Client: The target is a STAS domain-containing protein from Desulfobotulus: MVTGIHMTPIEKGRFLLEPDTALDPSDPDRLITEILGELQKKNTRVIFYDLSRTPVIDTIYYEWLCLLAKSCSAAAITMTVIRMPPTAACSLASHMKSSPPFACALDTQSPPLNV

The starting nanobody is: DVQLVESGGGLVQAGGSLRVSCAASGRTSSIILMGWFRQAPGKEREFVAAIDWGSGSTYYADSVKGRFTISRDSAKNTVYLQMNSLKPEDTAVYYCAAVPKDAPYGNTVEGYFSYWGQGTQVTVSS

Predicted starting complex, target first:
Amino acid sequence: MVTGIHMTPIEKGRFLLEPDTALDPSDPDRLITEILGELQKKNTRVIFYDLSRTPVIDTIYYEWLCLLAKSCSAAAITMTVIRMPPTAACSLASHMKSSPPFACALDTQSPPLNV
Amino acid sequence: DVQLVESGGGLVQAGGSLRVSCAASGRTSSIILMGWFRQAPGKEREFVAAIDWGSGSTYYADSVKGRFTISRDSAKNTVYLQMNSLKPEDTAVYYCAAVPKDAPYGNTVEGYFSYWGQGTQVTVSS
Repeated sequence: MVTGIHMTPIEKGRFLLEPDTALDPSDPDRLITEILGELQKKNTRVIFYDLSRTPVIDTIYYEWLCLLAKSCSAAAITMTVIRMPPTAACSLASHMKSSPPFACALDTQSPPLNV
Repeated sequence: DVQLVESGGGLVQAGGSLRVSCAASGRTSSIILMGWFRQAPGKEREFVAAIDWGSGSTYYADSVKGRFTISRDSAKNTVYLQMNSLKPEDTAVYYCAAVPKDAPYGNTVEGYFSYWGQGTQVTVSS
């Protein structure tokens, strides 16, 4: 188990990641190594990162999401962010100069809405 | 329902300043965010700034950071956008918009805003 993030298989090859307040995104390399280790043990192809309890995405958190998405992509794992609060959407827009390396969707059952 | 009325648009010289206002009326108790978007001719509408009604936290598009300031007067249900150091590329129709607490999830910041004003023209001459 990775500290600060609950990882739940939802069907073959798909995982739900639910961060909590213990997640410390300021040391991303160790976290990513641990997460990818768990995902690869389960032959994961897709992760859904749930933002429902993340009301603000500051610069450190945005860099964390981007690094996680890029690291997953390098391991042939697609990252989709789901259930983003409106305050998080506004704070995310404050950091974006280009399209983020992750897709967004309403939930685990909806197709990505990045087009 | 919620009605949003913008005011304060106009013509201003480059380097100048302008303040636009947006008064909200109706069922305003459900509003959790208010903000501003703008649309220049031939371009898509873009996010400018927003303010969290409860916390007062502010959010700005990168293109306006340091020049624009959003603020609120909660007693009047009004938001303000103070625009300083204006450039010709700031020329646009500025729309006030609001997010209700029951807004559906979306994948764009604009998609959360359910209520919109009619817009106010801001023109920056060189």

Consultant: Every structure and effect here comes from computed predictions and comparisons between them, with nothing measured.

Client: Numbering sequentially along each chain, is changing the binder's Tyr59 to Phe harmful or helpful?

Consultant: Neither, apparently: predicted binding is about the same. This CDR2 tyrosine rests against Cys90 and Ser91 on a target helix. Phenylalanine keeps both contacts and adds the target's Thr87, which suggests the hydroxyl is dispensable here. The starting design remains the reference, the best so far, on which the next change is made.

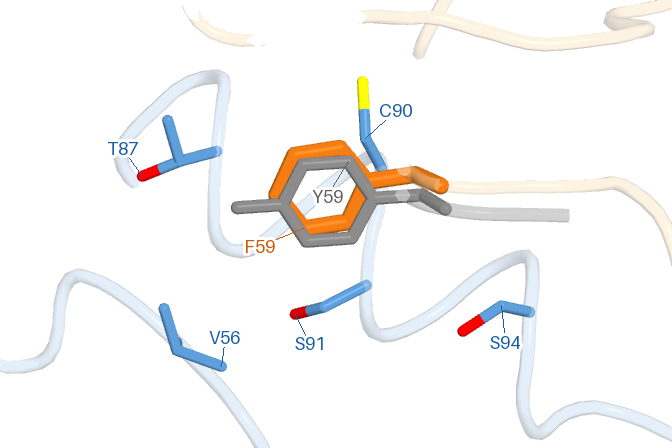
Tyr59 to Phe, with the old side chain in gray, the new one in orange and target residues including Thr87, Cys90 and Ser91 in blue. These views use one predicted model apiece and draw its polar contacts as dashes; only those that persist from model to model count as bonds in the text.

Client: Does Leu33 to Tyr weaken binding?

Consultant: Yes, it is predicted to. This CDR1 leucine lies against the target's Thr87. With tyrosine there, the binding arrangement is too uncertain to assign contacts. A large, rigid ring may not fit so close to the helix, though that is only an inference. Leucine stays.

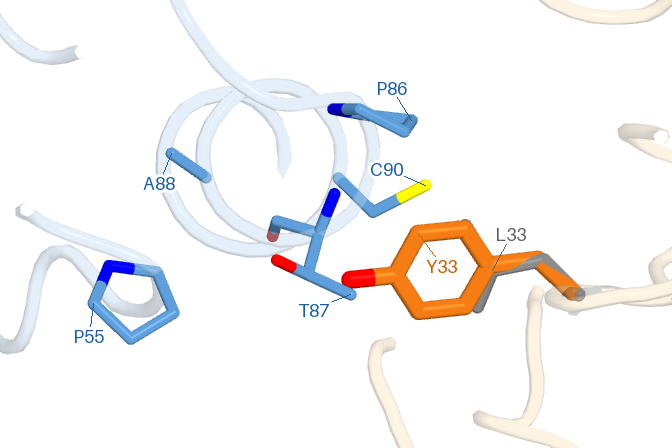
Leu33 to Tyr, with the variant laid onto the reference's pose near target Pro86, Thr87 and Cys90.

Client: Verdict on Gly106 to Gln, in CDR3?

Consultant: Beneficial, according to the prediction. The glycine only grazes the target's Leu106, and glutamine has no consistent target contact at all. Elsewhere, the binder's Asp62 gains a contact with target Lys97. The local contacts don't explain the improvement, although replacing a flexible glycine might steady the loop. This variant becomes the reference.

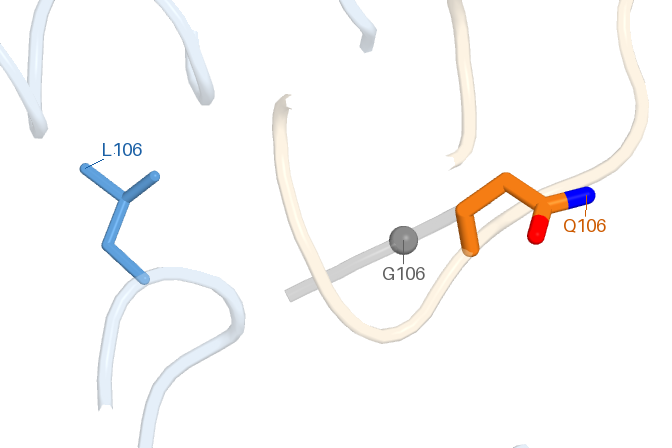
Gly106 to Gln on the binder, shown with the target's Leu106.

Client: Give a verdict on Gln106 to Arg: tighter, looser, or the same binding?

Consultant: Looser, as modelled. Where glutamine has no lasting partner, arginine brushes the target's Met84 and Leu106. Bringing a charge toward two nonpolar residues may cost more than such faint contact returns. The reference keeps glutamine.

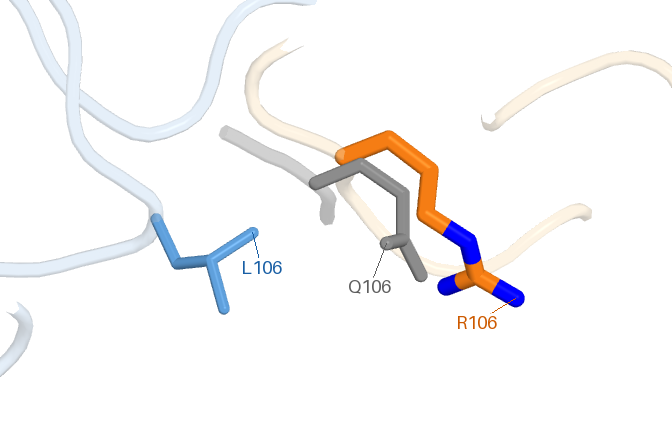
Gln106 to Arg on the binder, shown with the target's Leu106.

Client: Is it true that Gln106 to Val would leave binding unaffected?

Consultant: No, binding is expected to drop. Valine just reaches target Leu106. The binder's Tyr105 and Tyr112 gain contact with target Pro85, while its Val109 loses target Cys90. Glycine, arginine and valine all skim the target and all fare worse than glutamine, so this position may matter more for loop shape than for direct contact. Gln106 stays.

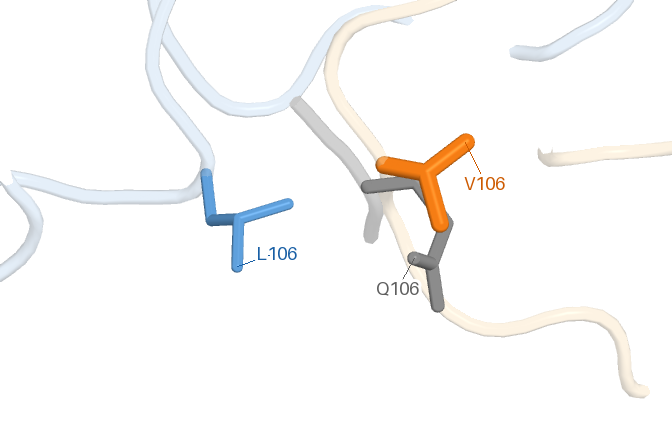
Gln106 to Val on the binder, shown with the target's Leu106.

Client: Is Asn107 to Tyr harmful or helpful?

Consultant: Helpful, apparently, with stronger predicted binding. This CDR3 asparagine makes only glancing contact with the target's Cys104, Ala105, Leu106 and Pro111. Tyrosine settles against the first three, reaches target Leu113 and forms a hydrogen bond to the backbone of Pro111. The ring seems to cover a largely nonpolar stretch of strand and loop that asparagine is too small to use. This is the new reference.

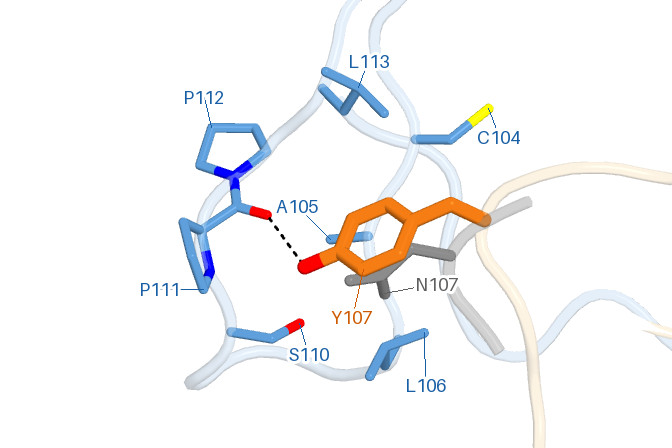
Asn107 to Tyr among target Cys104, Ala105, Leu106, Pro111 and Leu113.

Client: Do Val99 to Ile and Tyr107 to Trp together weaken binding?

Consultant: Yes, predicted binding falls sharply. In CDR3, isoleucine touches target Pro86 just as valine does. Tryptophan keeps the target's Leu106, Leu113 and the Pro111 hydrogen bond, but gives up Cys104 and Ala105 on the strand. The binder's Phe47 also loses target Cys90. The larger ring may sit poorly, or the isoleucine may crowd its surroundings, and this variant can't separate the two. Neither change is kept.

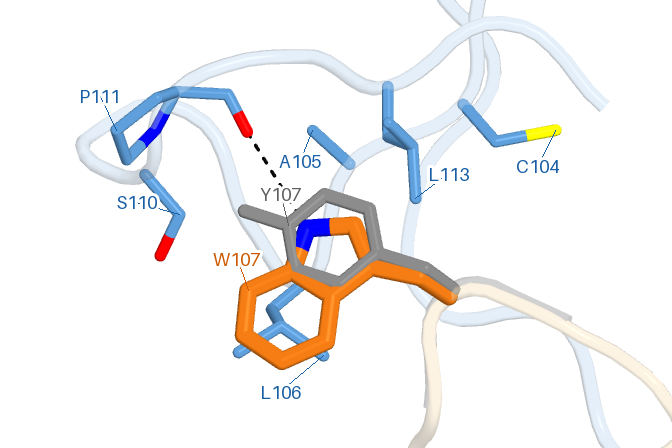
Tyr107 to Trp among target Cys104, Ala105, Leu106, Pro111 and Leu113.

Client: Verdict on Leu33 to Ile with Val109 to Ala?

Consultant: Beneficial for computed binding. In the reference, Leu33 meets the target's Pro86 and Thr87, and isoleucine extends that to Cys90. In CDR3, alanine holds on to target Ala89 and Cys90 but lets go of Ala93. The binder's Thr108 gains target Val115, while its Phe47 and Val99 lose target Cys90 and Pro86, respectively.

A differently branched side chain and a smaller one may let the helix seat better, but neither can take the credit alone. Both are carried into the new reference.

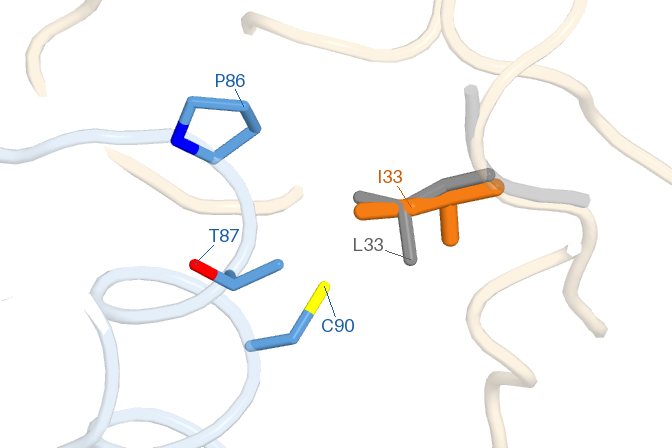
Leu33 to Ile beside target Pro86, Thr87 and Cys90.

Client: Your verdict on Tyr112 to Leu: tighter, looser, or the same?

Consultant: Much looser, the prediction says. This CDR3 tyrosine lies against the target's Pro85, Pro86 and Ala89 and hydrogen-bonds to the backbone of Met84. The leucine variant can't be placed reliably on the target. Aromatic rings often stack well on prolines, and leucine offers neither a ring nor a hydroxyl, so the change probably removes an anchor. The reference stands.

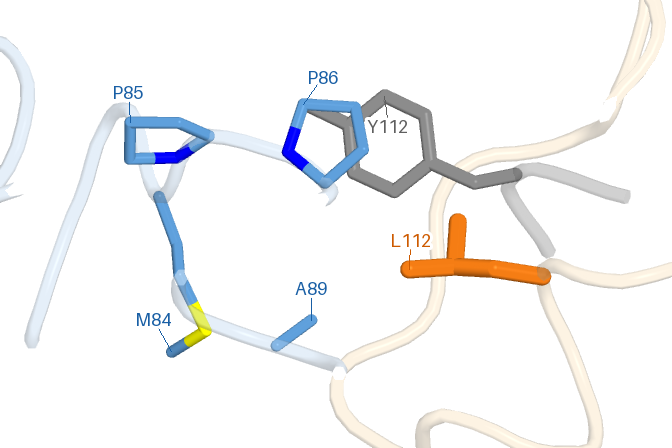
Tyr112 to Leu, shown with target Met84, Pro85, Pro86 and Ala89.

Client: Is it true that Tyr105 to Phe would leave binding unaffected?

Consultant: No, modelled binding drops a long way. Both rings reach from CDR3 to the target's Arg83 and Met84, so the contacts don't account for the loss. The hydroxyl is the only chemical difference and apparently matters here, although the same substitution is tolerated at binder position 59. Tyr105 stays.

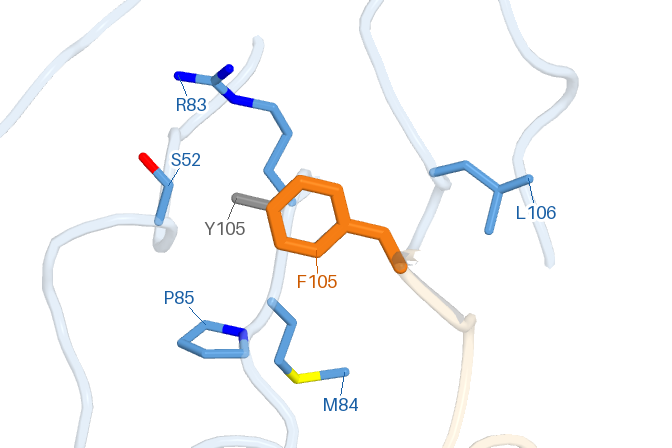
Tyr105 to Phe near target Ser52, Arg83, Met84 and Pro85.

Client: Is Tyr107 to Leu harmful or helpful?

Consultant: Harmful, going by the prediction. Leucine still covers the target's Cys104, Ala105, Leu106 and Leu113, and the binder's Tyr105 picks up target Pro85. The hydrogen bond to the target's Pro111 backbone is gone, however. That suggests nonpolar coverage is only part of what tyrosine supplies, with its hydroxyl or flat shape adding the rest. The reference keeps Tyr107.

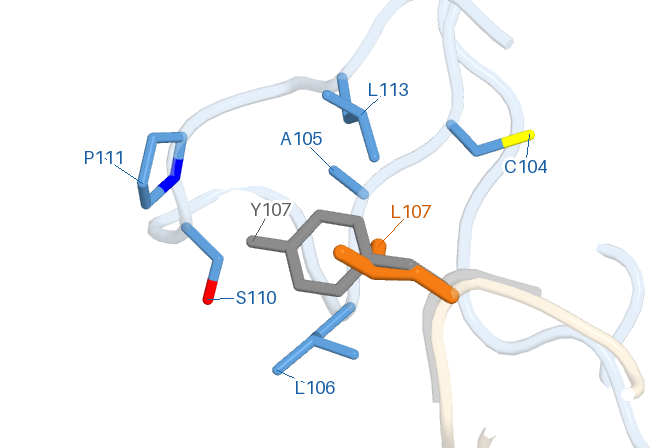
Tyr107 to Leu among target Cys104, Ala105, Leu106, Pro111 and Leu113.

Client: Does Ala109 to Phe weaken binding?

Consultant: Yes, the predicted loss is large. Phenylalanine keeps target Ala89 and Cys90 and adds Ala93, but contacts vanish elsewhere: binder Asp62 with target Lys97, binder Thr108 with target Val115, and binder Phe113 with target Cys90. A bulky ring against the helix probably acts as a wedge, holding other parts of the interface apart. Alanine stays.

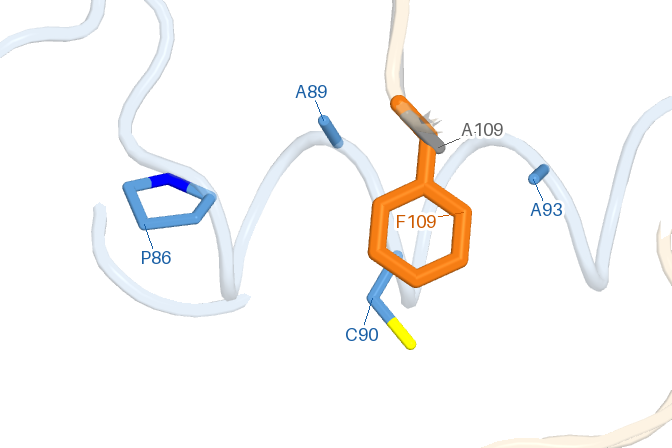
Ala109 to Phe beside target Pro86, Ala89, Cys90 and Ala93.

Client: Verdict on Tyr107 to Lys plus Tyr112 to Phe?

Consultant: Strongly detrimental, as computed. Of Tyr107's target partners, lysine retains only Cys104, and the Pro111 hydrogen bond is lost. Phe112 still lies on target Pro85, Pro86 and Ala89 but can't bond to the Met84 backbone. The binder's Thr108 and Ala109 also lose target Val115 and Cys90, respectively. Losing both backbone bonds and much nonpolar contact is a plausible cause, though each change's share is unknown. Both tyrosines stay.

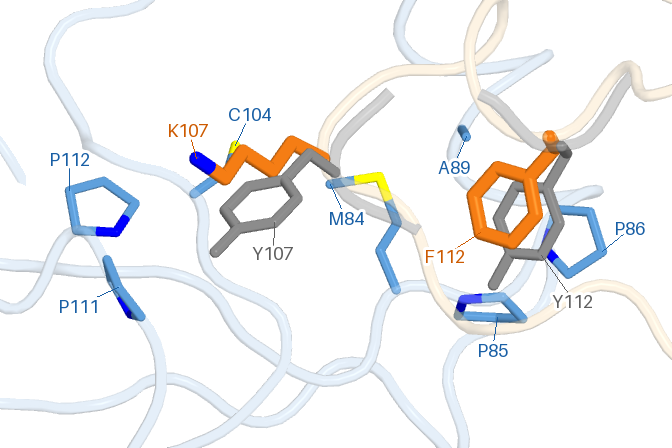
Tyr107 to Lys and Tyr112 to Phe, with target Met84, Pro85, Pro86, Ala89, Cys104 and Pro111.

Client: Give a verdict on Tyr105 to Arg with Thr108 to Ser: tighter, looser, or the same?

Consultant: Far looser in the prediction. Arginine loses the tyrosine's contact with target Met84 and puts a positive charge close to target Arg83. Serine, lacking threonine's methyl group, gives up target Val115 and only skims Met84 and Ala89. The binder's Phe47 gains target Ser94. Charge repulsion is a likely contributor, but uncharged phenylalanine also does badly at 105, and the serine may add its own cost. The reference is unchanged.

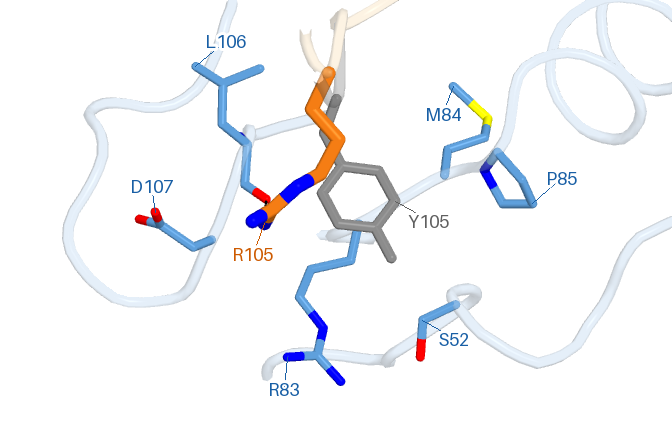
Tyr105 to Arg near target Ser52, Arg83, Met84 and Asp107.

Client: Is it true that Tyr112 to Thr would leave binding unaffected?

Consultant: No, binding is expected to fall steeply. Threonine touches only Pro86 on the target, losing Pro85, Ala89 and the Met84 hydrogen bond. The binder's Tyr107 also loses its bond to target Pro111. New contacts from binder Val99 to target Pro86 and binder Tyr105 to target Pro85 don't compensate. Like leucine, threonine seems unable to span the surface that tyrosine covers, so Tyr112 stays.

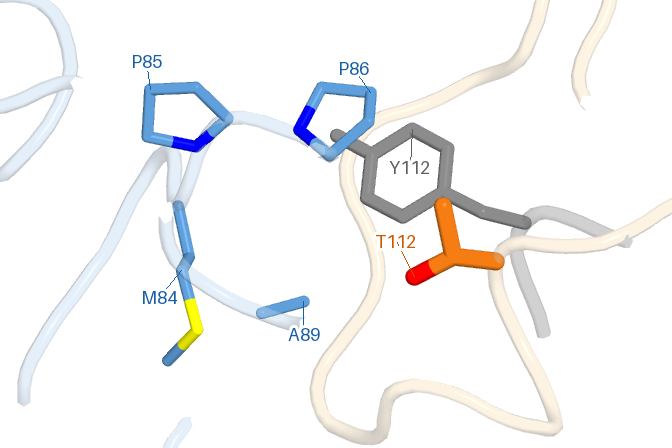
Tyr112 to Thr, shown with target Met84, Pro85, Pro86 and Ala89.

Client: Which design is best overall?

Consultant: The one carrying Leu33 to Ile, Gly106 to Gln, Asn107 to Tyr and Val109 to Ala. Its predicted binding is far better than the starting design's, and its interface is modelled with confidence. Its sequence is: DVQLVESGGGLVQAGGSLRVSCAASGRTSSIIIMGWFRQAPGKEREFVAAIDWGSGSTYYADSVKGRFTISRDSAKNTVYLQMNSLKPEDTAVYYCAAVPKDAPYQYTAEGYFSYWGQGTQVTVSS

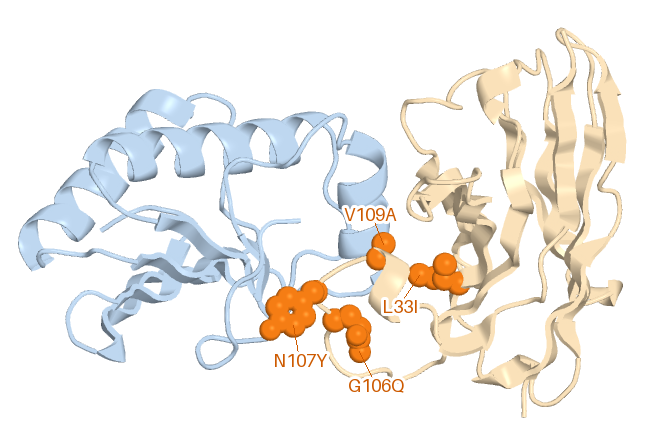
The whole final complex, with the target in pale blue, the binder in pale orange and the side chains that differ from the start as orange spheres.

Client: What does this target want from a binder?

Consultant: The predictions favor three CDR3 tyrosines. Tyr112 covers the target's Pro85, Pro86 and Ala89 and bonds to the Met84 backbone. Tyr107 covers the target's Cys104 through Leu106, plus Leu113, and bonds to the Pro111 backbone. Tyr105 lies against target Arg83 and Met84, where even phenylalanine is a poor substitute.

Against the target helix around Cys90, they favor modest nonpolar side chains, with the binder's Ile33 and Ala109 supported as a pair. Binder position 59 accepts either tyrosine or phenylalanine. Glutamine is the best of those tried at binder position 106, despite having no steady target partner.

They argue against aromatic bulk at binder positions 33 and 109, against replacing any of those three tyrosines and, less certainly, against a positive charge beside the target's Arg83.